Biochemist: The target is a DUF2917 domain-containing protein from Betaproteobacteria, possibly just one domain of it: MHTIVERALAKNQLLVVPDADISLLCLEGELWLTRDGDSEDYILGPGQSFDARRGDRIVVQALRTSRLKLNA

The starting design is an 86-residue minibinder: MVERRLEIDIPNPENVRYLRRVLNRLVLEGVEEALRRGLSEEDIELHVTLRYGGRPVRDFLVQAFLEDFKDRVERELRRALREAGR

Backbone model:
Amino acid sequence: MHTIVERALAKNQLLVVPDADISLLCLEGELWLTRDGDSEDYILGPGQSFDARRGDRIVVQALRTSRLKLNA
Amino acid sequence: MVERRLEIDIPNPENVRYLRRVLNRLVLEGVEEALRRGLSEEDIELHVTLRYGGRPVRDFLVQAFLEDFKDRVERELRRALREAGR
Repeated sequence: MHTIVERALAKNQLLVVPDADISLLCLEGELWLTRDGDSEDYILGPGQSFDARRGDRIVVQALRTSRLKLNA
Repeated sequence: MVERRLEIDIPNPENVRYLRRVLNRLVLEGVEEALRRGLSEEDIELHVTLRYGGRPVRDFLVQAFLEDFKDRVERELRRALREAGR
């Protein structure tokens, strides 16, 4: 069983990604994703995804009004 | 809804990435602490603005769960700036 959650983020809003195995997909807008301990920044536009694993400490910022889907 | 505002002047635009990562850690820690205490403090929004040369260059909107979160964020971001200037 898996859960799909769609979220809307206002420009500049930060979202803490839940601590779980999650596929994060940008539906609209632009997302700036960072992971604690990882020096790389990830920019997601529409159709781009990031696979998070349990234990990752991830924060996402919407660089403009955005929508995303979290599939866990 | 209570809005709190924090403005921080930075000497270098490259500080934005570093301070965002410091803020990320504080936000993550705040969520963890709120969960441990059983708190759901959805009424507070913290707006952090980083300024360079008198101009805003980056904004962050953060949902705060703890009443002292703004003071903690301000203290830690200013400390991080001092360390970055080394």

What does the site look like?

Structural biologist: The structures and the effects of all sequence changes are computed rather than measured. The target's strands expose hydrophobic L14, V16, W32 and V59, beside an acidic loop running from D36 to D41. The binder's first helix lies across this surface and reaches the loop with R17, R21 and R25. Its third strand pairs with the target backbone at N12 and L14.

Biochemist: Taking the starting design as the reference, what do L28M and F60N do together?

Structural biologist: They give a large predicted loss. In the reference, helix residue L28 rests against target V16, R57 and V59, while strand residue F60 covers target L14 and Q61. The variant cannot be placed reliably. Trading an aromatic ring for a small amide may cost hydrophobic contact, but either substitution could be responsible.

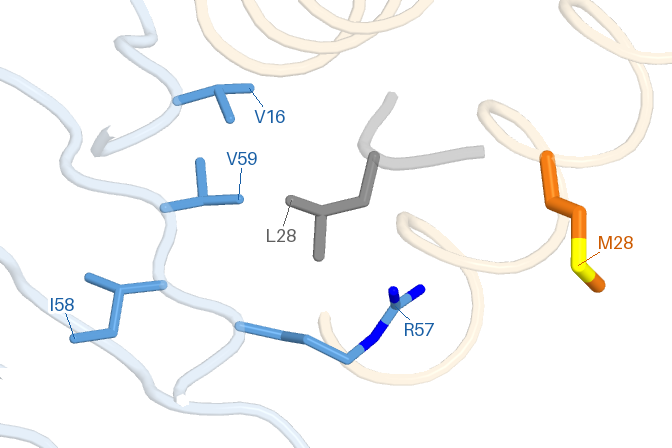
L28M overlaid on the reference pose, with the old side chain gray, the new one orange, and target V16, R57, I58 and V59 blue. Dashes in these pictures mark polar contacts in a single prediction; the description keeps to bonds found in a majority of the models.

Biochemist: What about L28Y alone?

Structural biologist: It is predicted to be harmless, with no real gain, so the reference stays. Tyrosine keeps the contacts with target V16 and R57 but gives up V59. The position apparently has room for a ring.

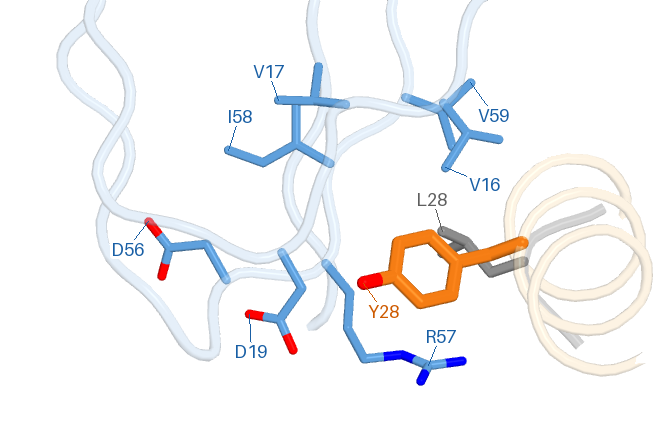
L28Y near target V16, R57 and V59.

Biochemist: And Y18E with L19P, in the first helix?

Structural biologist: The predicted effect is strongly negative. Neither original residue touches the target consistently, and the variant's placement is uncertain, so contacts do not explain it. Proline lacks a backbone amide hydrogen and may disrupt the helix, though its effect is not separated from that of Y18E.

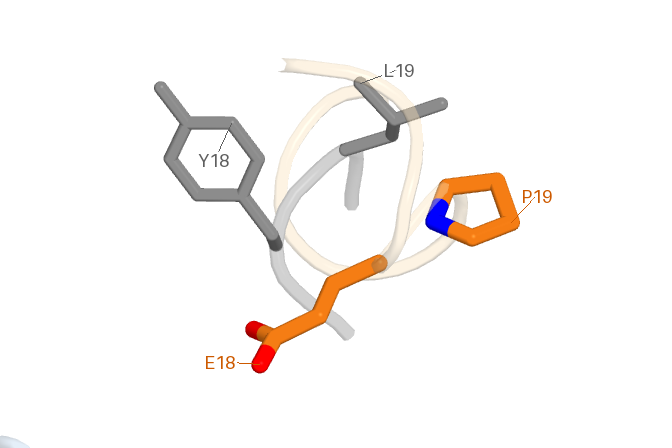
Y18E and L19P, with no target residue close enough to draw.

Biochemist: How does R17I fare?

Structural biologist: It is predicted to be harmful. Binder R17 forms a salt bridge with target D41 and a hydrogen bond to the S39 backbone. Isoleucine can make neither and leans on target W32 instead, which seems a poor exchange for holding the acidic loop.

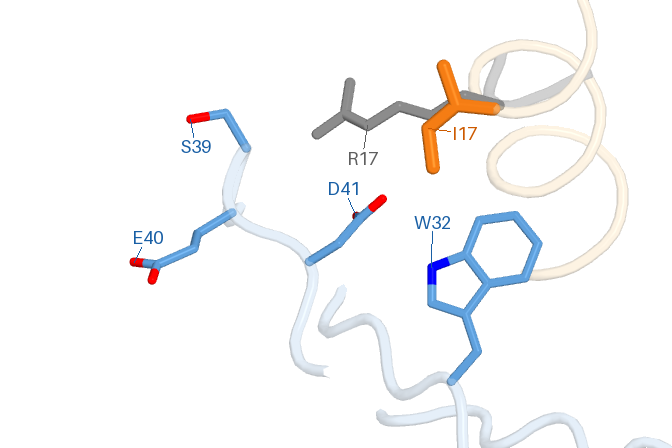
R17I with target W32, S39, E40 and D41.

Biochemist: Suppose L28Y is combined with L61E.

Structural biologist: That is a predicted loss. Binder L61 pairs its backbone with target N12 and L14 and lies against N12; the variant has no dependable arrangement to compare. Since L28Y alone is tolerated, suspicion falls on the glutamate in the pairing strand.

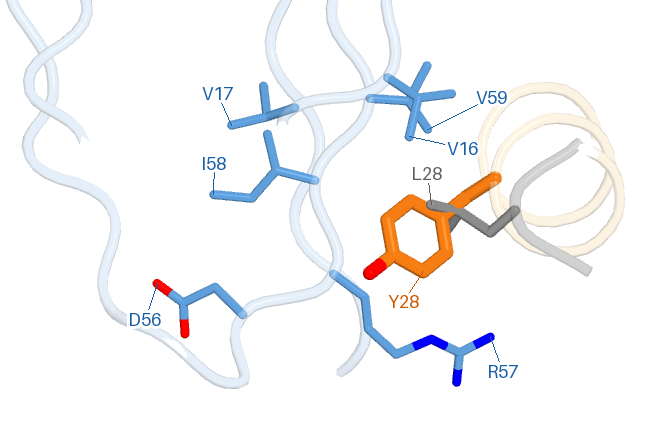
L28Y from this pair, beside target V16, R57 and V59.

Biochemist: What happens with E29Q and V31Y, further along the helix?

Structural biologist: The predicted effect is positive, and this variant becomes the reference. Binder V31 only grazes target V16, whereas the larger tyrosine settles against it. Position 29 has no lasting target contact either way, and binder R21 gains a hydrogen bond to the target's S39 backbone. Better coverage of V16 is a plausible cause, but neither substitution is tested alone.

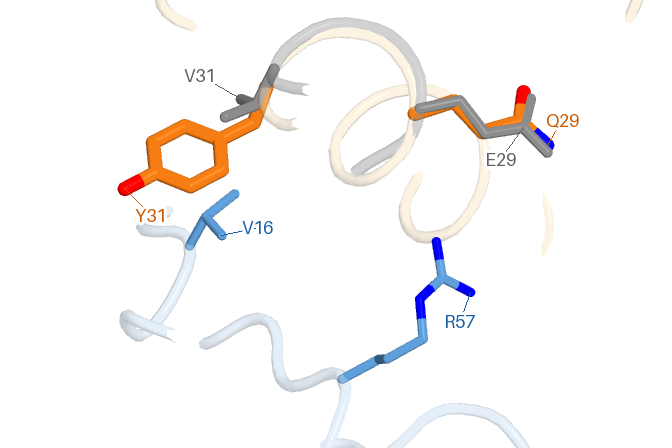
V31Y and E29Q, with target V16 and R57.

Biochemist: On that background, what does L28A do?

Structural biologist: It is predicted to be very harmful. Leucine spans target V16, R57 and V59, and with alanine no trustworthy complex emerges. Given that tyrosine is tolerated, the position probably needs enough bulk to reach this patch.

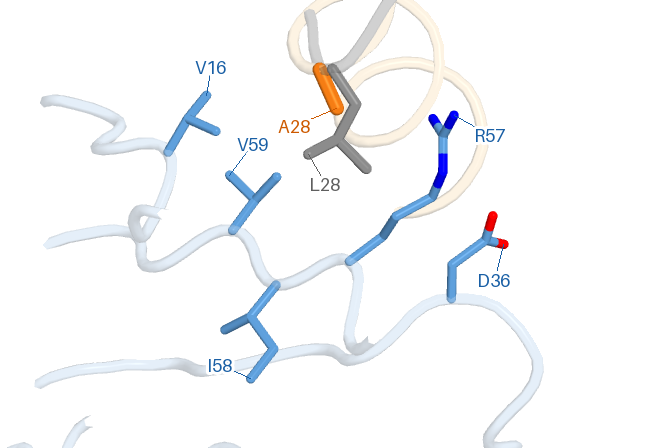
L28A facing target V16, R57 and V59.

Biochemist: And L61E by itself?

Structural biologist: The predicted effect is negative. Glutamate preserves the backbone pairing with target N12 and L14 but loses the contact that leucine makes with Q13 in the current reference. The salt bridge from binder R25 to target D36 also disappears. The side chain seems to matter even where the backbone supplies the hydrogen bonds.

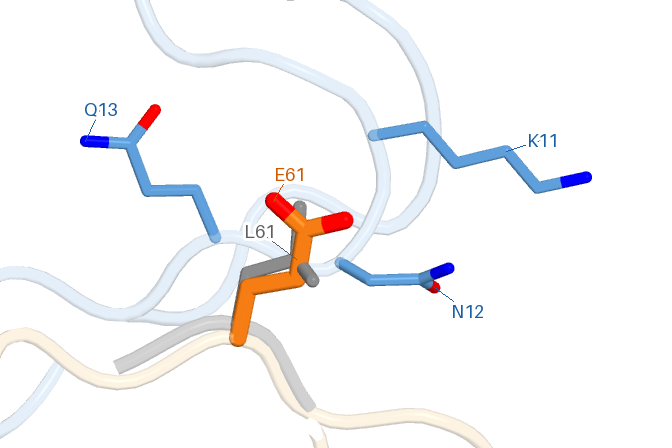
L61E alongside target K11, N12 and Q13.

Biochemist: What comes of N24K, in the middle of the helix?

Structural biologist: A large predicted loss. Binder N24 hydrogen-bonds to target T34 and sits against V59. The variant's position is unresolved, but a long, charged lysine probably fits badly where a compact, neutral amide serves both neighbours.

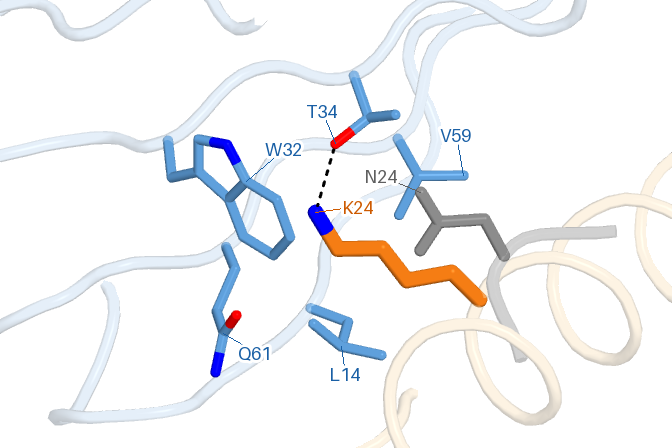
N24K among target W32, T34 and V59.

Biochemist: Back on the strand, how about F60K?

Structural biologist: Its predicted effect is strongly negative. In this reference, F60 lies against target Q61, and the lysine variant has no reliable docking. A flexible, charged chain may be unable to replace the ring's flat, nonpolar face.

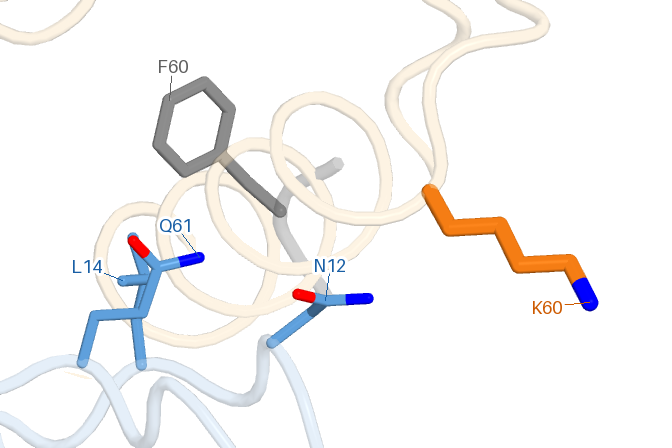
F60K overlaid on the reference pose, near target N12, L14 and Q61.

Biochemist: What if L28F and L61F come together?

Structural biologist: The pair is predicted to be harmful. Binder F28 keeps target V16 and R57 but loses V59, while F61 keeps the strand pairing but loses target Q13. Branched leucines may fit these surfaces better than rings, although tyrosine at 28 also loses V59 without harm, and neither substitution is isolated here.

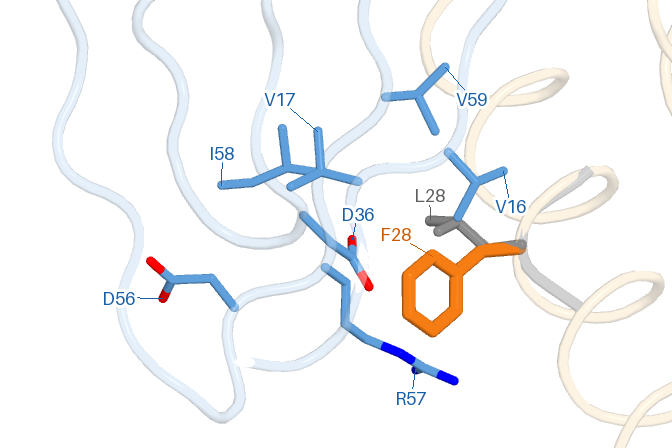
L28F from this pair, near target V16, R57 and V59.

Biochemist: And F60W?

Structural biologist: That brings a large predicted loss. Phenylalanine's contact with target Q61 gives way to a complex too uncertain to interpret. Aromatic character alone appears insufficient, and the larger indole may be the wrong shape.

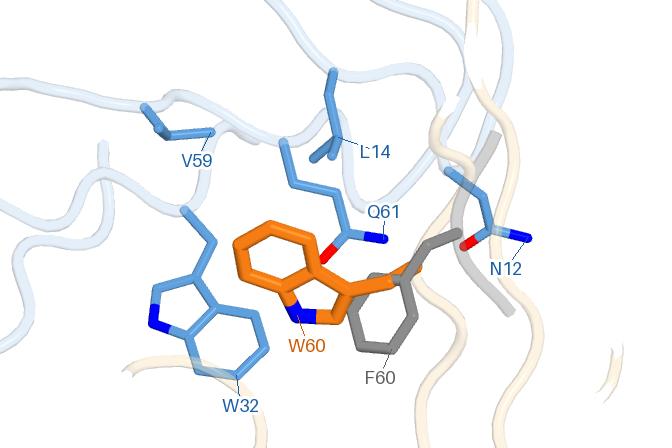
F60W with target L14, W32 and Q61.

Biochemist: What do E32F and V62E do?

Structural biologist: Together they are predicted to be very harmful. Helix residue E32 forms a salt bridge with target R57, and strand residue V62 touches target L14. The new contacts cannot be read with confidence. One substitution removes a complementary charge and the other puts a charge by a hydrophobic residue, so either could contribute.

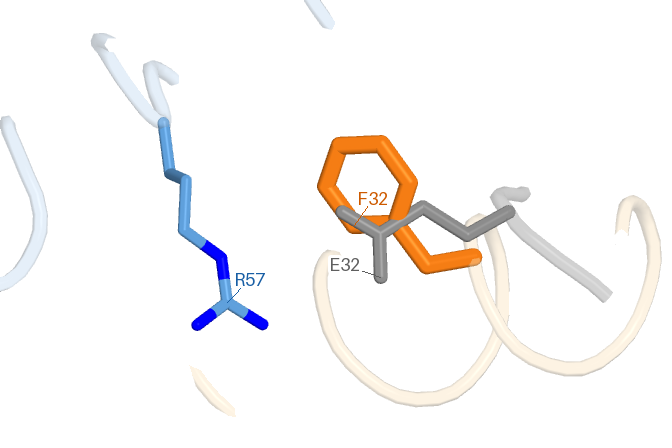
E32F from this pair, beside target R57.

Biochemist: How about R20L with V27L, both in the helix?

Structural biologist: The predicted loss is large. Binder R20 lies against target W32 and hydrogen-bonds to the backbones of W32 and V59, while V27 just brushes target L14 and V16. No convincing placement results. The leucines might crowd the helix against the target, but their separate effects are unknown.

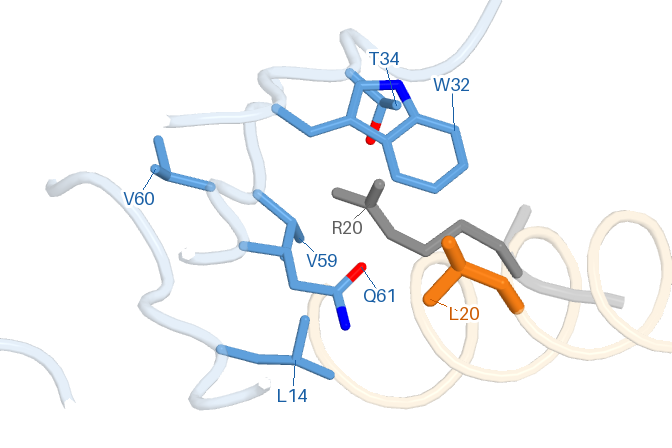
R20L from this pair, near target W32, V59 and Q61.

Biochemist: What does R58P do in the third strand?

Structural biologist: It is predicted to be very harmful. Binder R58 has only glancing contact with target W32, Q61 and L63, and the variant's pose is uncertain, so contacts explain little. Proline may distort the strand leading into the backbone pairing.

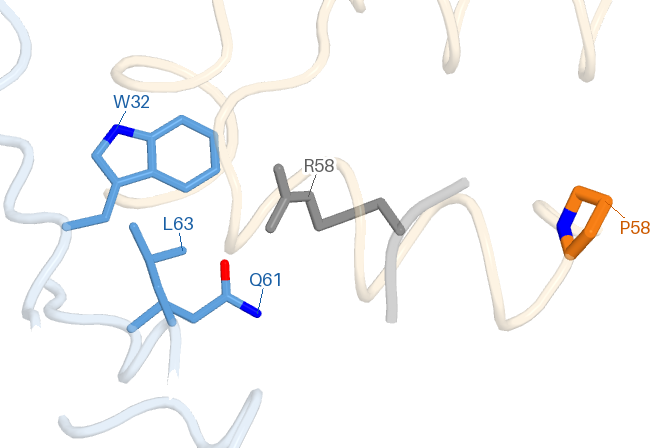
R58P overlaid on the reference pose, with target W32, Q61 and L63.

Biochemist: And R20A?

Structural biologist: It gives a large predicted gain and becomes the reference. Alanine still touches target W32, though arginine's hydrogen bonds to the target backbone are gone. Binder R21 and N24 now also meet W32, and binder R58 hydrogen-bonds to target Q61. In exchange, binder R21 loses its hydrogen bond to target S39, L23 its contact with L14, and L28 its contact with V16.

A small side chain may let its neighbours close around W32. That would fit the loss with the bulkier R20L, although V27L clouds that comparison.

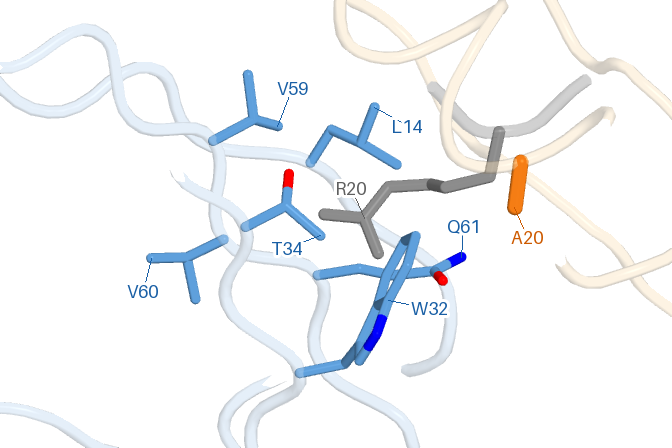
R20A with target W32, T34, V59 and Q61.

Biochemist: Which design comes out best overall?

Structural biologist: The one carrying R20A, E29Q and V31Y, a large predicted gain over the start: MVERRLEIDIPNPENVRYLARVLNRLVLQGYEEALRRGLSEEDIELHVTLRYGGRPVRDFLVQAFLEDFKDRVERELRRALREAGR

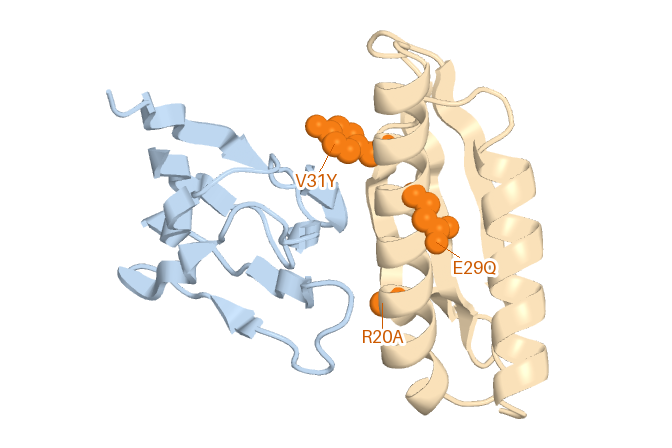
The whole final complex, with the target pale blue, the binder pale orange, and side chains that differ from the start as orange spheres.

Biochemist: So what does this target want from a binder?

Structural biologist: The predictions favor a helix with complementary charges: R17 and R21 facing target D41, R25 facing D36, and E32 facing R57. Around target W32 and T34, they favor a small alanine at binder position 20 and a compact amide at 24. Position 28 needs bulk, with leucine retained and tyrosine tolerated. Tyrosine at 31 covers target V16, though its benefit is seen only together with E29Q.

On the binder's strand, they favor phenylalanine at 60 against target L14 and Q61, and leucine at 61, whose backbone pairs with target N12 and L14. They argue against removing R17, shrinking 28 to alanine, enlarging 60 to tryptophan, and placing lysine at 24 or 60 or glutamate at 61. Proline is disfavored at 58 and probably within the helix too. A residue with hydrogen bonds to the target can still be worth replacing, as position 20 shows.